# Substitutions in a minibinder against an archaeal PadR family regulator

The target is a PadR family transcriptional regulator from a Candidatus Bathyarchaeota archaeon.

Target sequence: MKKFHNVGVMDGLVRFSVLREIREKFCRSFLDLIIALTLLRSGPITGYRMLTLIYKNFGILVAPSVLYPMLHSMEEKKLIKREKIGKRSGAFYLTDDGRSWVIERLNALTRVLADLERKSRV

Starting binder sequence: DKFLESLQAYIQLVEKKLAEKPDDDKELHLEDLKKLYEKAKAGKATDEEVLDQLIAGALYGMDDPELGEAWKAWLKAANN

In silico complex, binder last:
Amino acid sequence: MKKFHNVGVMDGLVRFSVLREIREKFCRSFLDLIIALTLLRSGPITGYRMLTLIYKNFGILVAPSVLYPMLHSMEEKKLIKREKIGKRSGAFYLTDDGRSWVIERLNALTRVLADLERKSRV
Amino acid sequence: DKFLESLQAYIQLVEKKLAEKPDDDKELHLEDLKKLYEKAKAGKATDEEVLDQLIAGALYGMDDPELGEAWKAWLKAANN
């Protein structure tokens, strides 16, 4: 049995379950929120470390060409900052505004899901 | 040892890509790969340590087909 068989499906997504499908769509649609949640739990971290943590925590592969533009966008919005460590690219962390931003979004999502669940009852 | 050979080939390719286009985070990836290589050569690499670097390699392989091919060979060797 292959012990690393789930790593890096390069030619496309392998569909396993409804939960995995929904998680994939959610995480890709809300990548900024996923980044912020990762930083809330594990920051300060480099973009390099972020790539692997997103996979380990959410089971999705987010290419560097997708992640780094989002990190730059969030930095421009002052939701995250970079702390230089030595001579290398620094680690990212949430600003105070970023912490408030992520909490606000989580609360809103919880309300949206509750509303959808209520409206689906027949 | 197919694992060490394939990992070394992947490392050499990362080095080539960095020489062509410097990238601070890809340098961190290279550092981790070299540490993994030395640990594996000494028989001290854990499955979790190998998995961490296989994940990183998969992600860089999504943007660079040449890296992706070397990574696939390494993944195959790691599963044997």
């Amino acid at each position: 049995m292959k012990k690393f068989h789930n790593v890096g499906v390069m030619d496309g997504l392998v569909r396993f379950s409804v939960l995995r499908e929904i998680r994939e769509k959610f995480c890709r649609s809300f990548l900024d929120l996923i980044i912020a949640l990762t930083l809330l739990r594990s920051g300060p971290i480099t973009g390099y470390r972020m790539l692997t943590l997103i996979y380990k925590n959410f089971g999705i592969l987010v290419a560097p060409s997708v992640l780094y533009p989002m990190l730059h966008s969030m930095e421009e919005k002052k939701l995250i900052k970079r702390e230089k460590i030595g001579k290398r690219s620094g680690a990212f962390y949430l600003t105070d505004d970023g912490r408030s931003w992520v909490i606000e979004r989580l609360n809103a999502l919880t309300r949206v899901l509750a509303d959808l669940e209520r409206k689906s009852r027949v | 040892d197919k694992f060490l050979e394939s990992l070394q080939a992947y490392i050499q390719l990362v080095e080539k890509k960095l020489a062509e286009k410097p990238d601070d985070d890809k340098e961190l990836h290279l550092e981790d790969l070299k540490k993994l290589y030395e640990k594996a050569k000494a028989g001290k690499a854990t499955d979790e340590e190998v998995l961490d670097q296989l994940i990183a390699g998969a992600l860089y392989g999504m943007d660079d087909p040449e890296l992706g091919e070397a990574w696939k060979a390494w993944l195959k060797a790691a599963n044997n």

All structures and binding effects described here are computed, and only experiments could confirm them.

(1) Asp47Tyr is predicted to be neutral relative to the template, the best design so far and here the starting binder. Asp47, in binder helix 3, packs against target Lys3 and Phe4 and forms a salt bridge with Lys3. Tyrosine instead lies against target Lys2 and Phe4 and hydrogen-bonds to the Lys3 backbone, which may offset the lost charge pair. The template keeps Asp47.

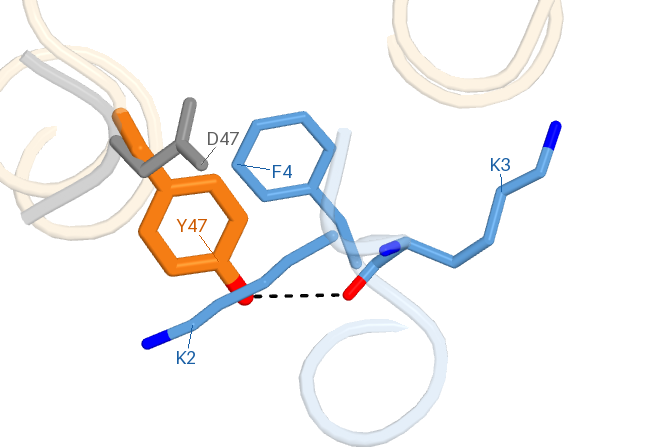
Asp47Tyr beside target Lys2, Lys3 and Phe4, with the old side chain in gray, the new one in orange and target residues in blue. Only one of the repeated predictions is pictured each time, with dashes for its possible hydrogen bonds; the text goes by what most predictions agree on, which may be fewer bonds.

(2) Asp63Ala is predicted to be strongly deleterious and is discarded. Asp63, in helix 3, hydrogen-bonds to both the backbone and the side chain of target Ser65. A methyl group can do neither, which may be why the mutant cannot be placed reliably on the target.

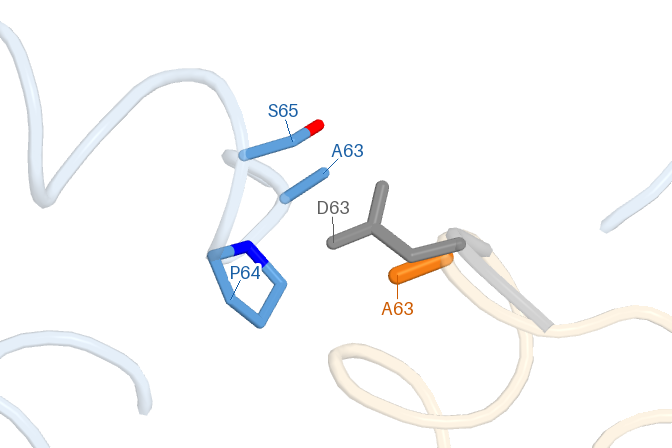
Asp63Ala, laid onto the template's pose, with target Ala63, Pro64 and Ser65.

(3) With Glu48Ala, predicted binding is greatly reduced, and the template is unchanged. Glu48, in helix 3, only grazes target Lys56, yet the mutant has no well-defined bound position. Removing negative charge near a lysine could contribute, but so slight a contact does not explain so large an effect.

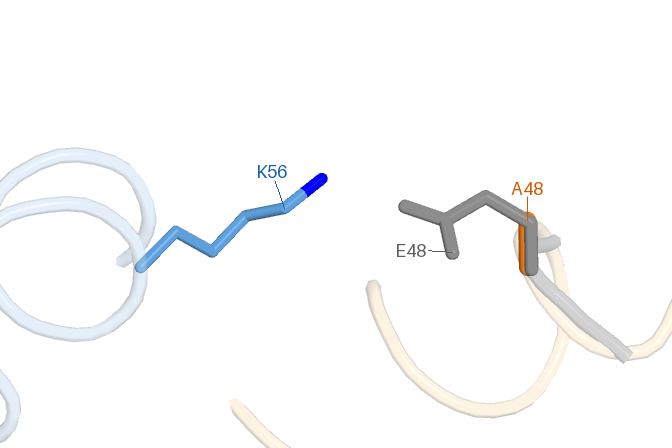
Glu48Ala, laid onto the template's pose, with target Lys56.

(4) Glu31Pro is predicted to destabilize the complex severely and is not retained. Glu31, in helix 2, forms a salt bridge with target Arg88, whereas the mutant yields no dependable model of the interface. Proline both removes the charge and tends to disrupt helices, and this mutant cannot separate the two effects.

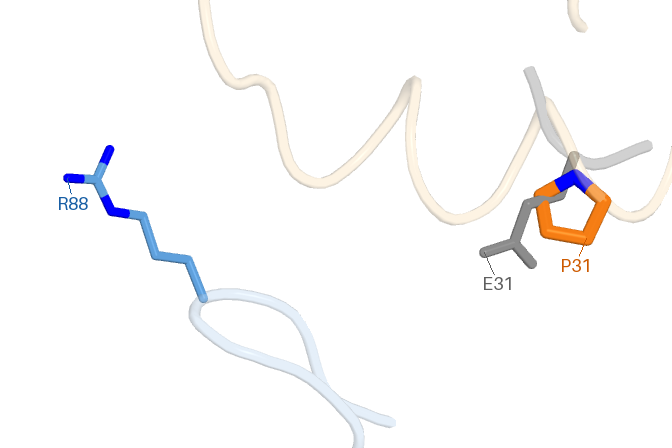
Glu31Pro with target Arg88.

(5) Tyr60Phe is expected to reduce affinity sharply, so Tyr60 stays. This helix 3 residue rests against target Tyr48 and Pro64. Phenylalanine preserves the ring, but the mutant's placement on the target becomes uncertain. The hydroxyl therefore appears to matter, although it has no evident hydrogen bond to the target that would explain why.

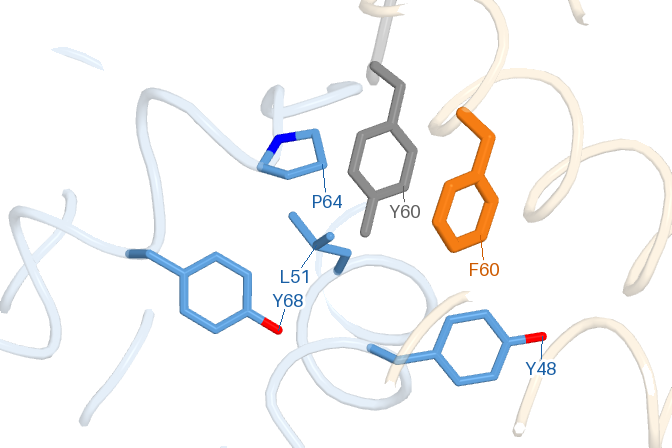
Tyr60Phe with target Tyr48, Leu51, Pro64 and Tyr68.

(6) Asp63Tyr is predicted to be highly deleterious and is set aside. As with alanine, no reliable binding mode emerges. Tyrosine can form hydrogen bonds, but its hydroxyl lies at the far end of a bulky ring and probably cannot reproduce the close fit of the aspartate to target Ser65.

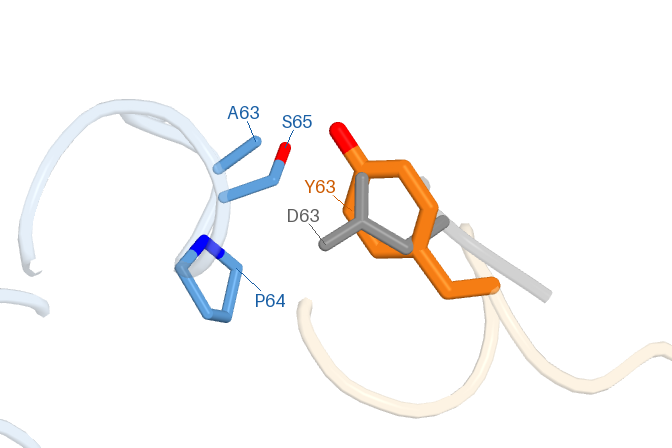
Asp63Tyr with target Ala63, Pro64 and Ser65.

(7) Lys26Leu is predicted to be strongly beneficial, and the mutant becomes the template. Neither lysine nor leucine at this helix 2 position makes a persistent contact with the target, so the interface offers no direct explanation. Leucine might steady the binder's own fold, or removing a positive charge might suit a target surface rich in lysine and arginine.

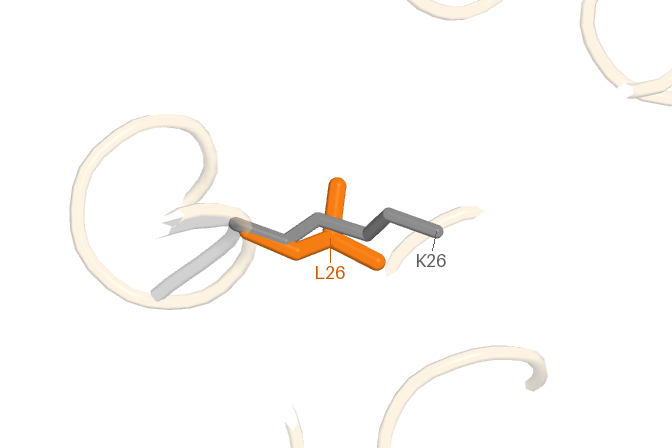
Lys26Leu, with no target residue close enough to be drawn.

(8) Asn79Leu is predicted to destabilize the complex substantially and is dropped. Asn79, in helix 4, contacts target Lys2 and Phe4 and hydrogen-bonds to the Phe4 backbone. Leucine retains only the packing against Phe4. Binder Asp47 also loses its salt bridge with target Lys3, and binder Ile55 parts from target Thr52. A nonpolar side chain may be poorly suited to the polar backbone of this target loop.

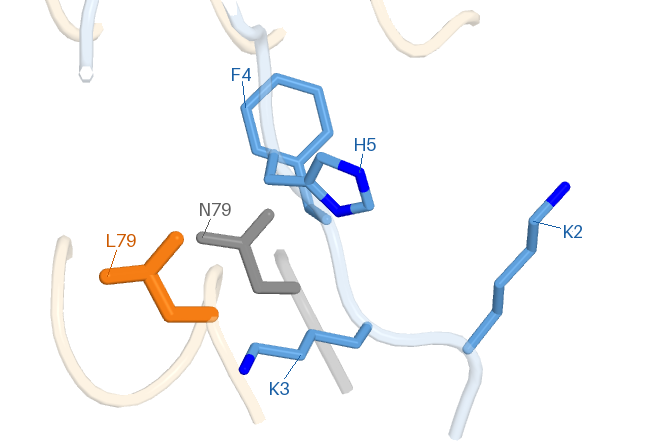
Asn79Leu with target Lys2, Lys3, Phe4 and His5.

(9) Predicted binding is improved by Leu59Ile, which is carried into the template. Leu59, in helix 3, sits against target Leu51, Thr52, Leu61 and Val62. Isoleucine exchanges the Val62 contact for one with target Pro64, while binder Met62 takes up contact with Val62. Since the two side chains are isomers, the gain probably reflects how their shapes fit this largely hydrophobic patch.

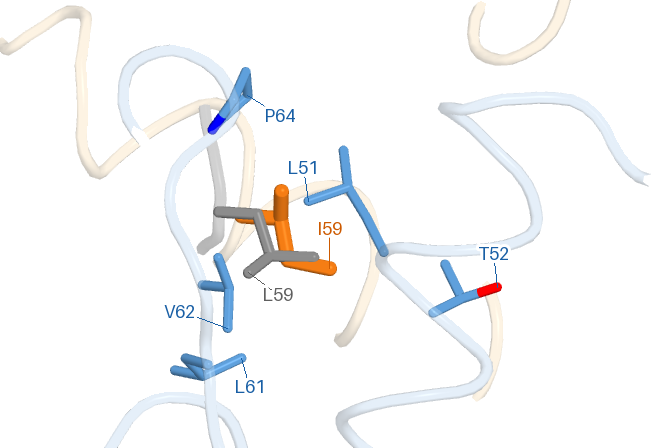
Leu59Ile with target Leu51, Thr52, Leu61, Val62 and Pro64.

(10) Met62Lys is expected to reduce affinity, and the template keeps methionine. Met62, in helix 3, covers target Leu61, Val62 and Ala63; lysine reaches Leu61 and Ala63 but not Val62. Elsewhere, binder Ala56 meets target Tyr48 and binder Ile55 leaves target Thr52. A charged group is likely a poor match for this nonpolar stretch of loop.

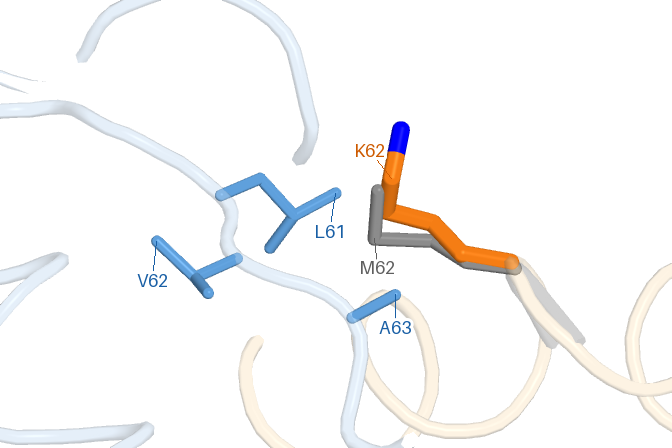
Met62Lys with target Leu61, Val62 and Ala63.

(11) Leu28Gln is predicted to be markedly deleterious and is not adopted. Leu28, in helix 2, packs against target Thr46 and Tyr48, but glutamine contacts only Tyr48. Binder Asp25 also loses its hydrogen bonds to target Ser89 and the Tyr48 backbone, although binder Ala56 gains contact with Tyr48. The leucine may thus both supply hydrophobic packing and help position Asp25.

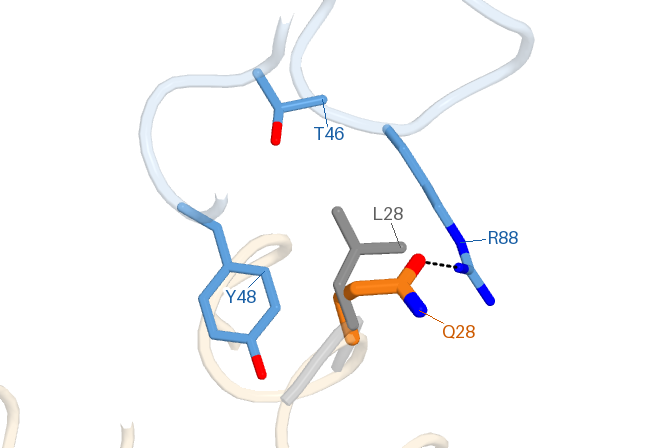
Leu28Gln with target Thr46, Tyr48 and Arg88.

(12) Asp52Glu leaves predicted binding essentially unchanged, and the template stands. Asp52, in helix 3, forms a salt bridge with target Lys56. The longer glutamate gives this up and merely brushes target Arg49, while binder Ile55 loses contact with target Thr52. The particular ion pair seems dispensable, perhaps because negative charge remains near these basic residues.

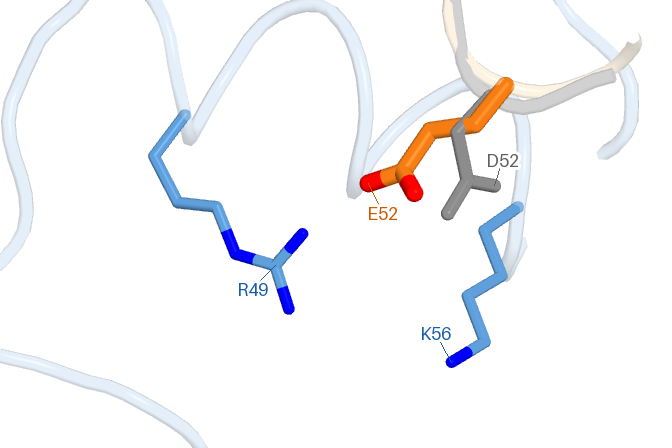
Asp52Glu with target Arg49 and Lys56.

(13) Glu27Asp is predicted to be neutral and is not carried forward. Glu27, in helix 2, has only marginal contact with target Arg88, whereas aspartate forms a salt bridge with it. The added pair may contribute little because binder Glu31 already engages this arginine, and because exposed ion pairs compete with water.

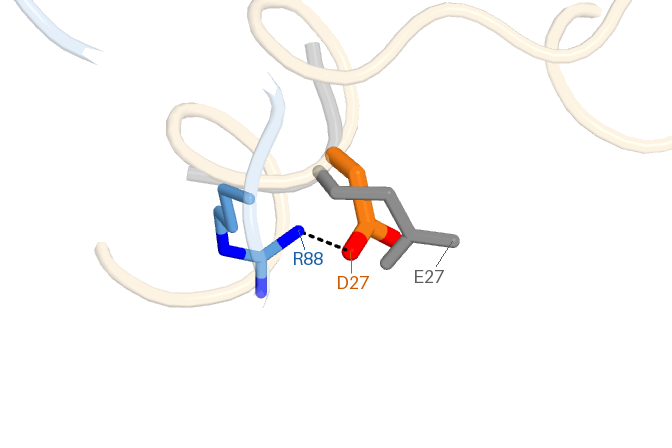
Glu27Asp with target Arg88.

(14) Ile59Ala is expected to enhance affinity, and this mutant replaces the template. Isoleucine contacts target Leu51, Thr52, Leu61 and Pro64; alanine touches only Leu51. Binder Tyr60 and Met62 also lose contact with target Tyr48 and Val62, respectively. However, binder Glu48 gains a salt bridge with target Lys56, and binder Asp52 pairs with target Arg49 and packs against Thr52. Shortening the side chain's reach, from leucine to isoleucine to alanine, may let helix 3 settle more favorably against the target.

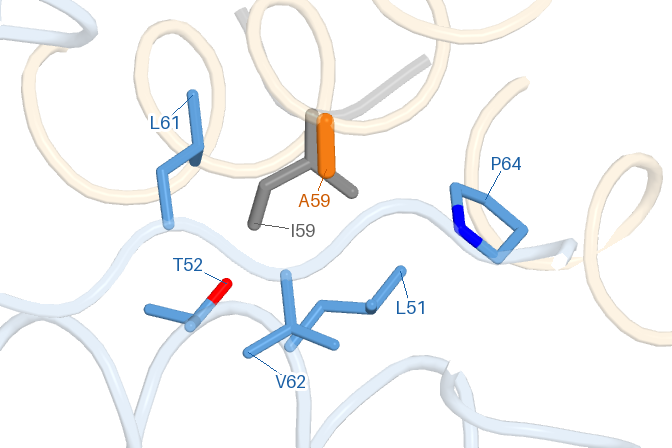
Ile59Ala with target Leu51, Thr52, Leu61, Val62 and Pro64.

(15) Asp25Val is predicted to destabilize the complex greatly and is discarded. Asp25, in helix 2, hydrogen-bonds to target Tyr68, Ser89 and the Tyr48 backbone, and packs against both tyrosines. Valine keeps only the packing against Tyr68. Binder Leu28 and Asp32 also lose packing against target Thr46 and Tyr48, respectively, suggesting that the aspartate's hydrogen bonds anchor this part of the helix.

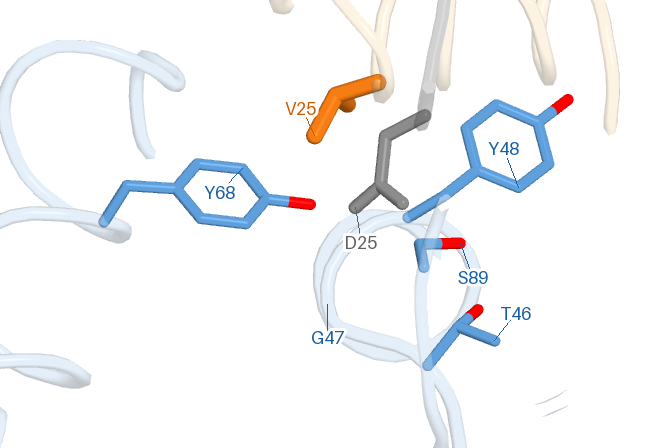
Asp25Val with target Thr46, Gly47, Tyr48, Tyr68 and Ser89.

(16) For Ala78Leu, predicted binding is about the same, so alanine remains. Ala78, in helix 4, lies against target Phe4, but the larger leucine makes no lasting target contact. Binder Leu54 also loses touch with Phe4, and binder Asp47 loses its salt bridge with target Lys3. The extra bulk adds no packing, and these contacts appear to be expendable.

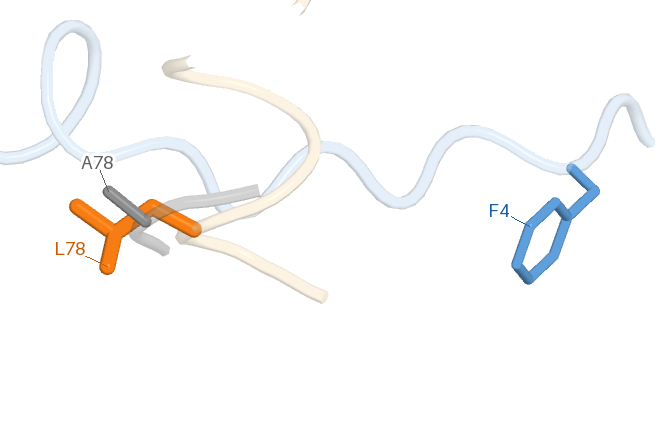
Ala78Leu with target Phe4.

(17) Asn79Asp is predicted to be neutral, and the template keeps asparagine. Asn79 here contacts target Lys2 and Phe4 and hydrogen-bonds to the backbone of Lys3 and Phe4, whereas aspartate only skims Lys3 and Val7. Binder Asp47 and Trp71 also separate from target Lys3 and Val7, respectively. Lost hydrogen bonds alone are therefore unlikely to explain the earlier Asn79Leu result; a small polar side chain may suffice, although the two mutants have different templates.

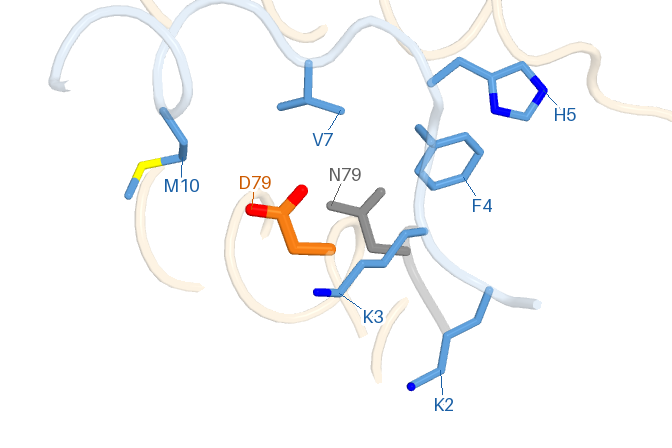
Asn79Asp with target Lys2, Lys3, Phe4, His5, Val7 and Met10.

(18) Asp25Ile is expected to reduce affinity severely and is not retained. Isoleucine preserves packing against target Tyr48 and Tyr68 but makes none of the aspartate's hydrogen bonds. Binder Ala56 gains contact with Tyr48, and binder Tyr60 loses contact with target Leu51. Together with the valine mutant, this suggests that packing cannot replace the polar interactions at position 25.

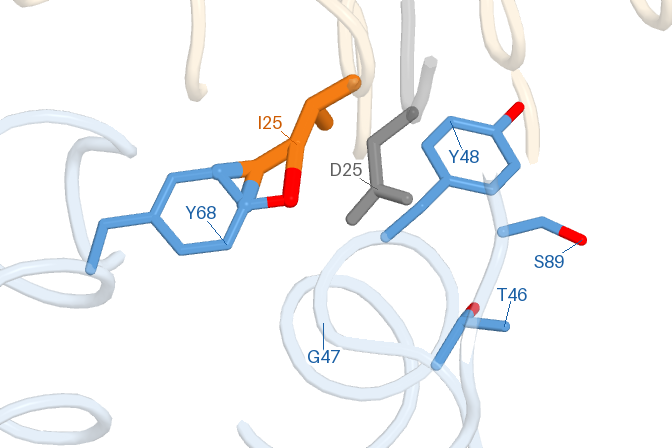
Asp25Ile with target Thr46, Gly47, Tyr48, Tyr68 and Ser89.

(19) Predicted binding is much reduced by Asp63Phe, which leaves the template unchanged. Phenylalanine lies against target Ala63 and abandons the hydrogen bonds to target Ser65. More distant interactions also lapse, including those of binder Asp25 with the target Tyr48 backbone and binder Asp52 with target Arg49. Small and aromatic replacements thus fare alike, consistent with a need for a compact hydrogen-bond acceptor beside Ser65.

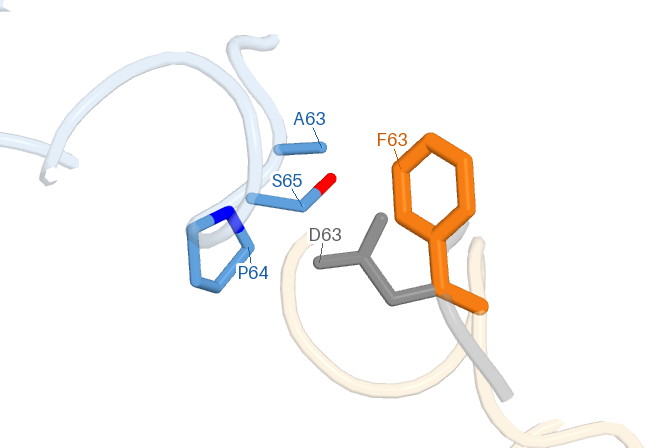
Asp63Phe with target Ala63, Pro64 and Ser65.

The best design overall is the template from mutant 14, which carries Lys26Leu + Leu59Ala relative to the starting binder. Its interface is modelled with confidence, and its predicted binding is greatly improved over the start.

Final binder sequence: DKFLESLQAYIQLVEKKLAEKPDDDLELHLEDLKKLYEKAKAGKATDEEVLDQLIAGAAYGMDDPELGEAWKAWLKAANN

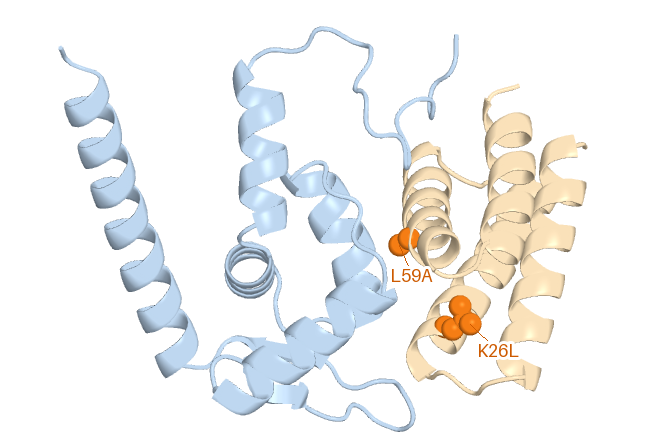
The whole final complex, with the target in pale blue, the binder in pale orange and side chains that differ from the start as orange spheres.

Against this target, the predictions favor short acidic side chains as anchors: binder Asp25 at target Tyr48, Tyr68 and Ser89, and binder Asp63 at target Ser65. Every replacement tested at either position is predicted to be strongly deleterious. They also favor nonpolar side chains at binder position 28, against target Thr46 and Tyr48, and at position 62, against the loop around target Leu61. Position 59 does best with a small alanine facing target Leu51. Binder Tyr60, Glu48 and Glu31 are best preserved, and leucine is preferred to lysine at position 26, although it makes no steady target contact.

The region around target Phe4, covered by binder Val50, Leu51, Leu54 and Leu75, is modelled as more tolerant at its edges. It accepts tyrosine at binder position 47 and leucine at 78, while position 79 favors asparagine or aspartate over leucine. The predictions argue against proline in helix 2, polar or charged groups at the nonpolar contacts, and hydrophobic replacements for the anchoring aspartates. An extra salt bridge or a larger side chain does not by itself improve predicted binding.